Client: How does a small binder grip a site that mixes greasy aromatic rings with charged and hydrogen-bonding groups? My target is carboxymuconolactone decarboxylase from Nocardia: MEARFKLFGNTVTTSFVKRLTMASKVVDESTLPEATYELVKIRASQINGCGYCTDMHTKDAAHAGESTVRINLVAAWREATVFTEPERAALALTEEATRLADGGHVSESTWEQIRKHYDDDQIGALLAAIAMINAWNRLNAIARTPAGDYVPGQWA

The starting minibinder has 68 residues: ITQKDMEDLFRMFKRALRRGGRAFRRFRRSLLRRVKSDEDLVRLYKFIKEQGPQYERAFDRFLHQLYQ

Computed backbone of the complex, before any changes:
Amino acid sequence: MEARFKLFGNTVTTSFVKRLTMASKVVDESTLPEATYELVKIRASQINGCGYCTDMHTKDAAHAGESTVRINLVAAWREATVFTEPERAALALTEEATRLADGGHVSESTWEQIRKHYDDDQIGALLAAIAMINAWNRLNAIARTPAGDYVPGQWA
Amino acid sequence: ITQKDMEDLFRMFKRALRRGGRAFRRFRRSLLRRVKSDEDLVRLYKFIKEQGPQYERAFDRFLHQLYQ
């Protein structure tokens, strides 16, 4: 399988993705826990059906020490016993903010849980993380970037 | 970016694909030093594409991992 459009063979998309990468560093530098950030990236990628992003972020989570059970249960987190209340709030926000076109926006109950568990800087990081991963999901899904061959840490 | 730069970078890329590890770090360092603009990166991408589809696929994967 080969991508239908090569993001790095075009100046507009190359310029865009390089800036998107730089913007994502604000989340890396924030106080948002890394494990929460990975859960957000996995869940949004699952909802949007982005194979490349799902491949990358499940493998990055595992490489960072995330358990197989937590990774495998992200898609069914409501019934899972393995996520903390802050993590459940972040997952709920991610789902609602990724599915904006499906009618419901972010609910008041989700927002109340976010406010309960995260300070303003962490909320800012969550907004950035969700916006950033949704942008990557769209780029790779439109381009049909193939999934399966990602190797975490290969270029470090 | 010059034709010689692209030829040197491609040689280093092929070596990195065979050897991994330290060879990738040397390639990445040389890439960042010689590629000064987004247009340079796209020119290099197109140069590598001309060398064969296997090299285009490998370089495309490298760039996705470098920038995502």

Consultant: It has to cover the rings while giving the polar groups suitable partners. All structures and changes in binding here are computed, and none has been checked by measurement.

Client: Round one swaps binder Pro53 to Lys. The proline, in helix 4, has no lasting contact with the target.

Consultant: Predicted binding is about the same. Lysine finds no steady partner either, so the start remains the working design, the one each swap is built on and compared with.

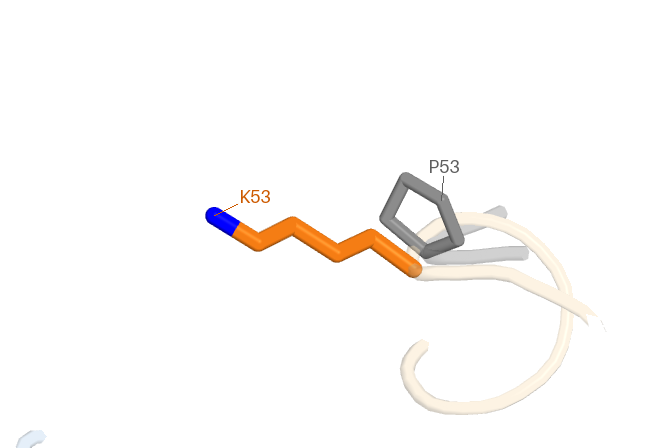
Pro53 to Lys, with the old side chain gray and the new orange; target residues, blue in other close-ups, are too distant to appear. Throughout, dashed lines are the polar contacts of just the one model drawn; the text counts only contacts that most of the models share.

Client: What about Gln68 to Asn? This terminal residue lies against target Tyr52, Met56 and Trp136 and hydrogen-bonds to Asn140.

Consultant: The modelled interaction hardly changes, and Gln68 stays. Of those partners asparagine keeps only Met56, but its backbone bonds to target Thr21, which may compensate.

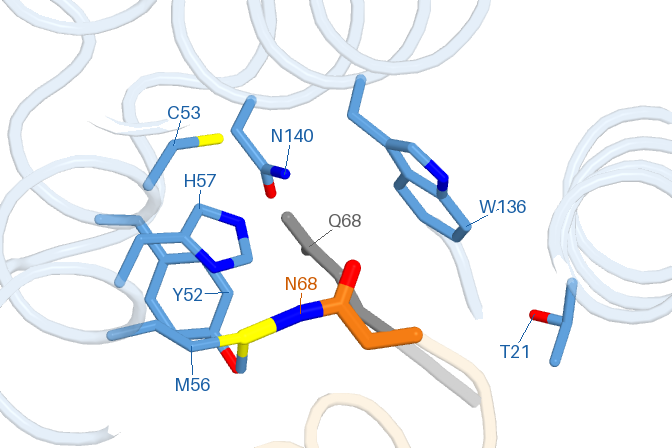
Gln68 to Asn, with target Thr21, Tyr52, Met56, Trp136 and Asn140.

Client: And Leu63 to Tyr with His64 to Phe? Both sit in helix 4 against target Phe8. The histidine also meets target Leu7, Tyr52 and Thr145 and hydrogen-bonds to Asn140.

Consultant: That is a poorer predicted binder. Tyr63 adds target Val17 and a bond to the Thr14 backbone, while Phe64 lies among target Phe8, Tyr52, Met56 and Trp136. The histidine's bond is gone, and binder Tyr67 loses target Phe8 and Thr21, so the larger rings may displace their neighbor.

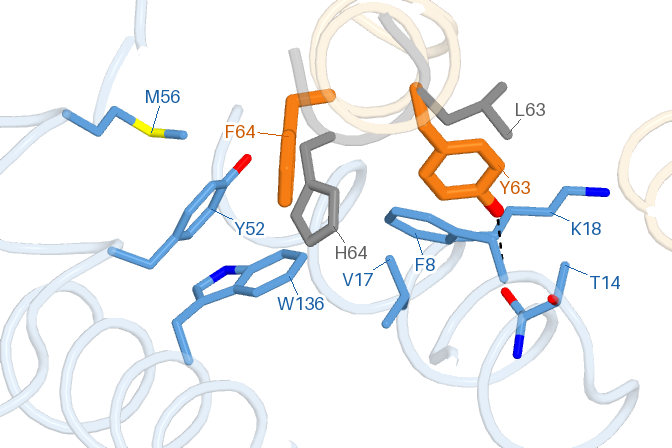
Leu63 to Tyr and His64 to Phe near target Phe8, Val17 and Tyr52, with the old binder overlaid on the new pose.

Client: Round four pairs His64 to Glu with Tyr67 to Phe. The tyrosine rests on target Phe8 and Lys18, and its backbone bonds to Thr21.

Consultant: The pair is computed to be strongly unfavorable, and the binder cannot be placed reliably. Burying an acid among aromatic rings could be costly, but so could removing the hydroxyl.

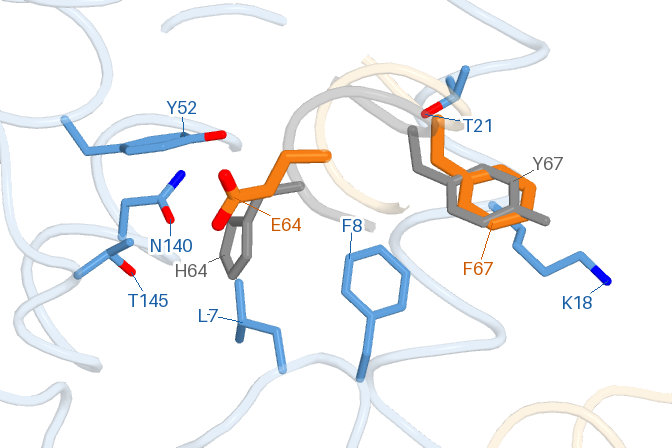
His64 to Glu and Tyr67 to Phe, with target Phe8, Lys18, Tyr52 and Asn140.

Client: What does Tyr67 to Asp do alone, at that same spot?

Consultant: The modelled interaction gets far weaker, with no trustworthy arrangement of the complex. Despite the nearby target Lys18, a short acid probably cannot replace a ring that covers target Phe8.

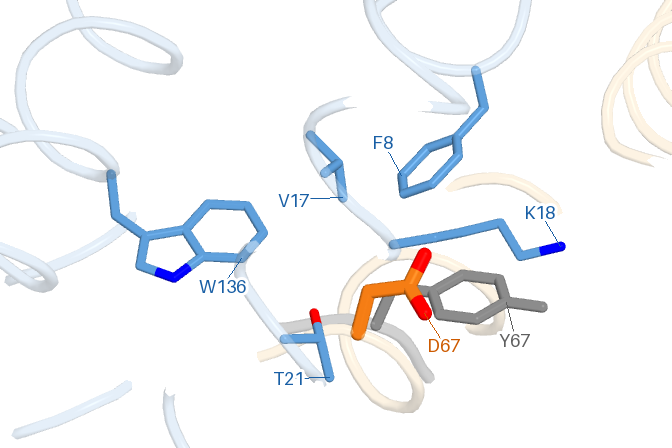
Tyr67 to Asp, with target Phe8, Lys18 and Thr21.

Client: Take Asp38 to Glu with Gln68 to Glu. Asp38, in helix 3, hydrogen-bonds to target Ser15 and forms salt bridges with Lys18 and Arg19; Gln68 sits by target Trp136.

Consultant: Predicted binding weakens. Glu38 loses the Ser15 bond and the Arg19 bridge, while Glu68 keeps glutamine's contacts. Either the extra length at 38 or a partly buried charge at 68 could be responsible.

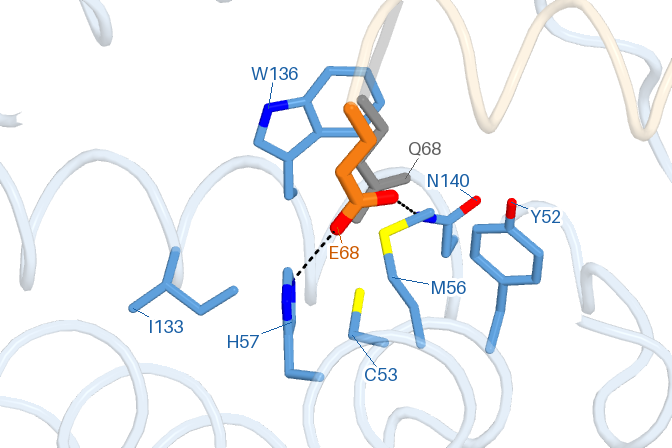
Gln68 to Glu, with target Tyr52, Met56, Trp136 and Asn140.

Client: How about Leu63 to Trp, where the leucine touches target Phe8?

Consultant: It is a much poorer predicted binder, and its position is too uncertain to read contacts from. The indole is probably too bulky, which would also fit the tyrosine tried here.

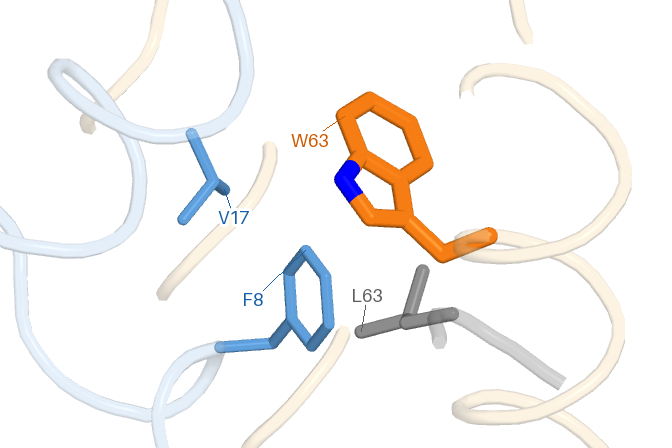
Leu63 to Trp, with target Phe8 and Val17.

Client: Round eight combines Phe24 to Thr in helix 2 with Arg61 to Ser in helix 4. The old residues touch target Trp155 and Asp149, respectively.

Consultant: The modelled interaction gets stronger, and this becomes the working design. Thr24 still meets target Trp155, while Ser61 only grazes it and Gln154. Binder Phe13 and Leu17 now reach that tryptophan, and binder Arg28 bonds to its backbone. Smaller side chains may let it settle in, though neither swap can be credited alone.

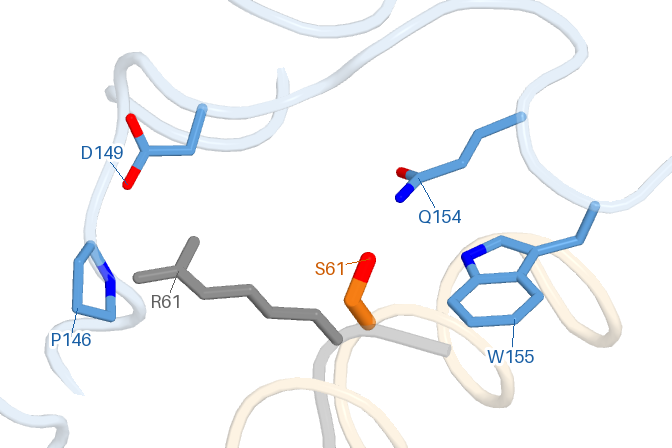
Arg61 to Ser, with target Asp149, Gln154 and Trp155.

Client: What of Glu56 to Ala? This helix 4 glutamate forms a salt bridge with target Lys6.

Consultant: The swap is computed to be unfavorable. Alanine makes no persistent contact, suggesting that the charge pair contributes.

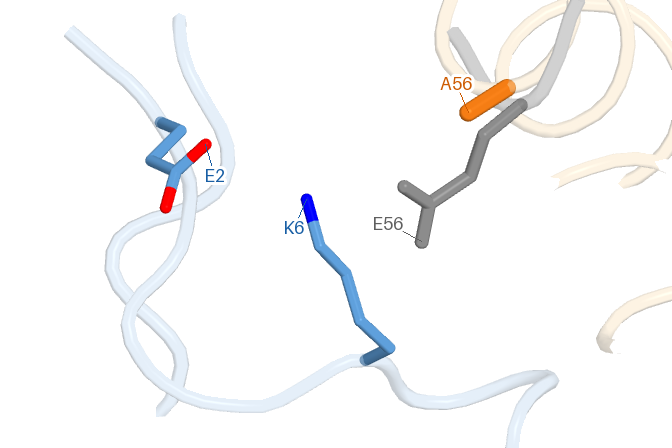
Glu56 to Ala, with target Glu2 and Lys6.

Client: And Lys46 to Tyr, in helix 3, where the lysine just brushes target Gly9?

Consultant: Predicted binding is essentially level, so Lys46 stays. Tyrosine lies against Gly9 and bonds to its backbone, but binder Val42 loses target Thr11 and Thr14, perhaps cancelling the gain.

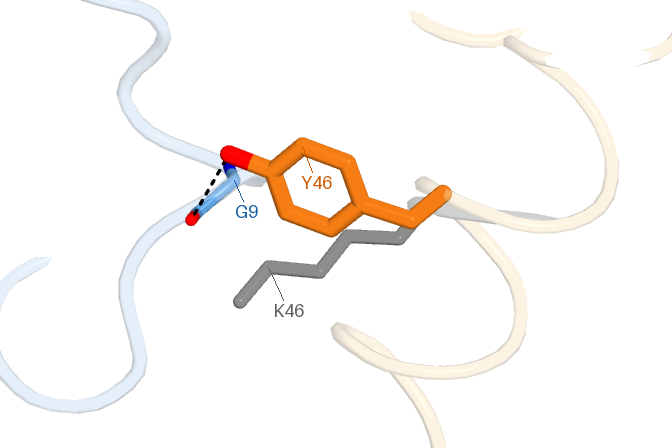
Lys46 to Tyr, with target Gly9.

Client: Round eleven has Arg28 to Leu and Tyr67 to Gln. The arginine bonds to the backbone of target Trp155, and the tyrosine covers target Phe8 and Lys18.

Consultant: This is a far poorer predicted binder, without a dependable bound structure. Leucine's side chain cannot hydrogen-bond and glutamine has no ring, so either loss may matter.

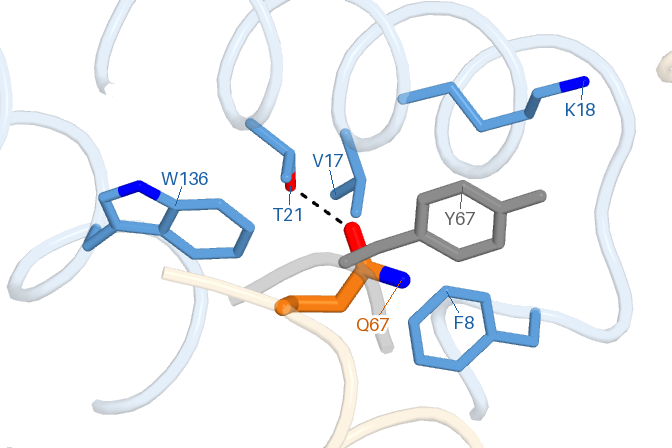
Tyr67 to Gln, with target Phe8, Lys18 and Thr21.

Client: Suppose Thr24 to Tyr, beside target Trp155, comes with Tyr67 to Asp, beside target Phe8?

Consultant: The modelled interaction gets much weaker, and no placement is convincing. Asp67 did the same alone, so this says little about Tyr24.

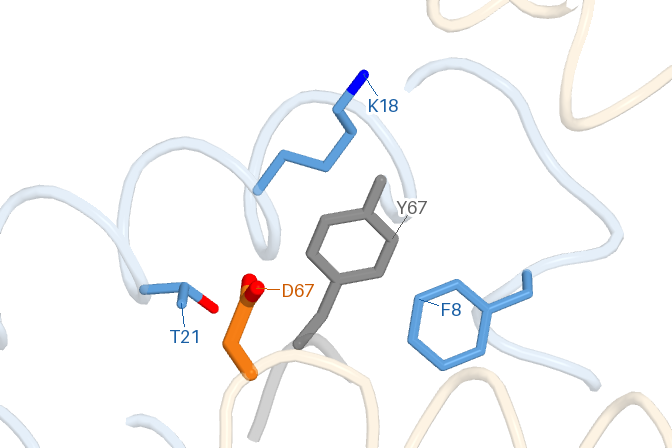
Tyr67 to Asp near target Phe8, Lys18 and Thr21, with the variant overlaid on the earlier design's pose.

Client: What about Leu63 to Val with Gln65 to Ser? Leu63 touches target Phe8. Gln65, also in helix 4, leans on target Trp155 and bonds to the backbones of Val151, Gln154 and Trp155.

Consultant: Together they are computed to be unfavorable. Valine keeps Phe8 and serine keeps Trp155, but the backbone bonds vanish, and binder Gln68 loses target Tyr52 and Asn140. Either shortening might shift how the helix sits.

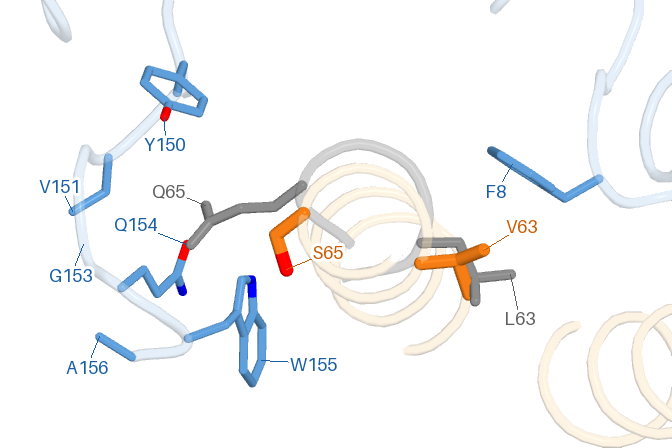
Leu63 to Val and Gln65 to Ser, with target Phe8, Val151, Gln154 and Trp155.

Client: Round fourteen is Tyr45 to Leu with Phe62 to Met. The tyrosine, in helix 3, spans target Lys6, Phe8 and Gly9; the phenylalanine, in helix 4, meets target Trp155.

Consultant: The result is a poorer predicted binder. Leu45 reaches only Phe8, while Met62 retains Trp155. The salt bridges to target Lys6 and Arg19 also disappear. The broad rings may help position the binder, though their effects aren't separated.

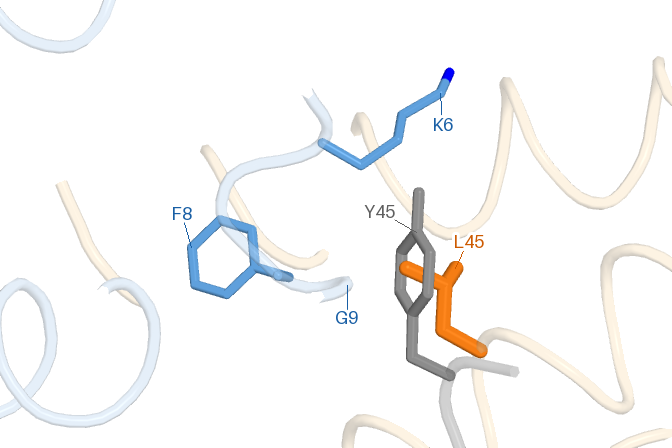
Tyr45 to Leu, with target Lys6, Phe8 and Gly9.

Client: And Arg34 to Ile with His64 to Arg? Arg34, in helix 2, has no regular target partner; His64 currently touches target Phe8 and Tyr52.

Consultant: The pair is computed to be favorable, and both enter the working design. Arg64 lies along target Tyr52 and hydrogen-bonds to Asn140 and Thr145. Binder Ser61 gains a bond to target Gln154, although binder Gln68 lets go of target Tyr52 and Asn140. Ile34 has no steady contact, so arginine's long polar reach is a plausible but unproven explanation.

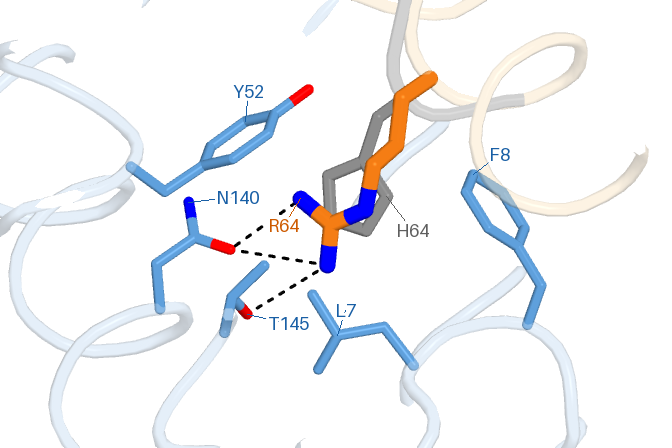
His64 to Arg, with target Phe8, Tyr52, Asn140 and Thr145.

Client: What happens with Ser61 to Arg and Arg64 to Tyr? The serine bonds to target Gln154 and Trp155, the arginine to target Asn140 and Thr145.

Consultant: The modelled interaction gets far weaker. Tyr64 keeps both bonds and touches more of the target, including Leu7 and Trp136, so its contacts don't explain the drop. Arg61 merely skims target Asp149 and Gln154, and losing serine's bonds may be part of the cost.

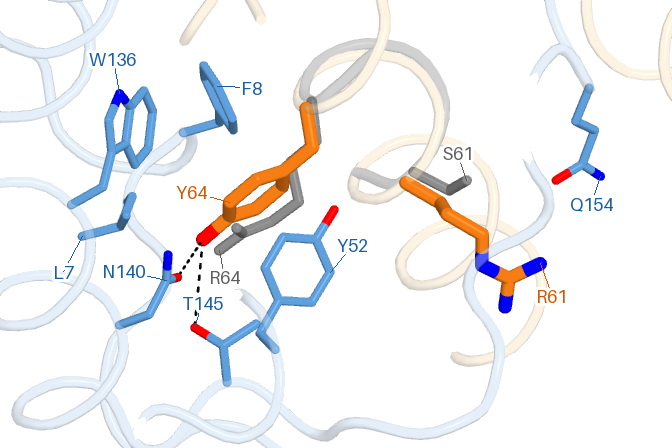
Ser61 to Arg and Arg64 to Tyr, with target Tyr52, Asn140, Thr145 and Gln154.

Client: Round seventeen is Gln65 to Ser alone. Here the glutamine touches target Tyr150 and Trp155 and bonds to the Val151 backbone.

Consultant: It is a better predicted binder and becomes the working design. Serine touches only Trp155, binder Gln68 regains target Tyr52, and binder Lys49 comes near the like-charged target Lys6. These contacts don't clearly explain the gain. The result hints that Val63 was the liability in round thirteen, though the surrounding design differed.

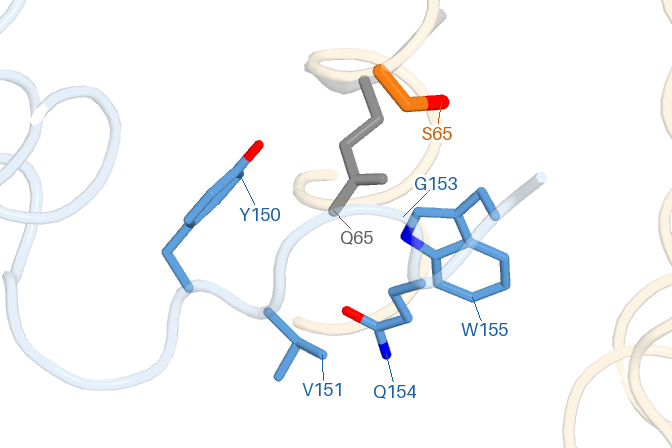
Gln65 to Ser, with target Tyr150, Val151 and Trp155.

Client: Which design comes out best overall?

Consultant: The one carrying Phe24 to Thr, Arg34 to Ile, Arg61 to Ser, His64 to Arg and Gln65 to Ser, a far better predicted binder than the start: ITQKDMEDLFRMFKRALRRGGRATRRFRRSLLRIVKSDEDLVRLYKFIKEQGPQYERAFDSFLRSLYQ

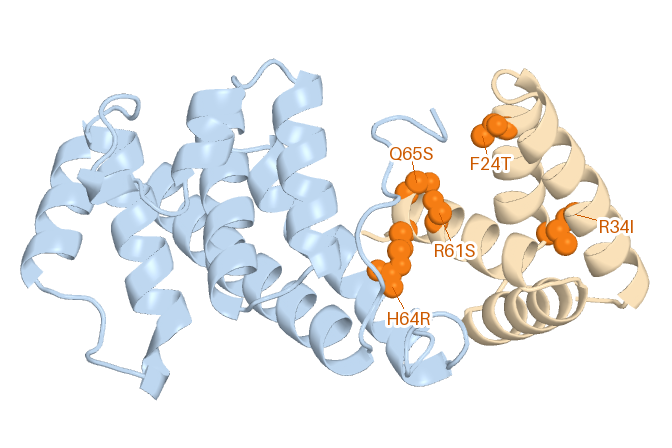
The final complex, with the target pale blue, the binder pale orange and the changed side chains as orange spheres.

Client: So what does this target want from a binder?

Consultant: The predictions favor covering two target rings. Around target Trp155, they favor hydrophobic binder residues Phe13, Leu17 and Phe62, small polar side chains at 24, 61 and 65, and a hydrogen bond from Arg28. Around target Phe8, they favor binder Tyr45, Tyr67 and a medium-sized Leu63.

For the polar groups, they favor binder Asp38 facing target Lys18 and Arg19, Glu56 facing target Lys6, and Arg64 reaching target Asn140 and Thr145, with a neutral amide at 68.

They disfavor removing the acid at 56, or putting tryptophan at 63 or aspartate at 67. Every variant replacing binder Leu63 or Tyr67 has weaker predicted binding, although most also carry a second swap. Extra contacts alone are no assurance of a stronger modelled interaction.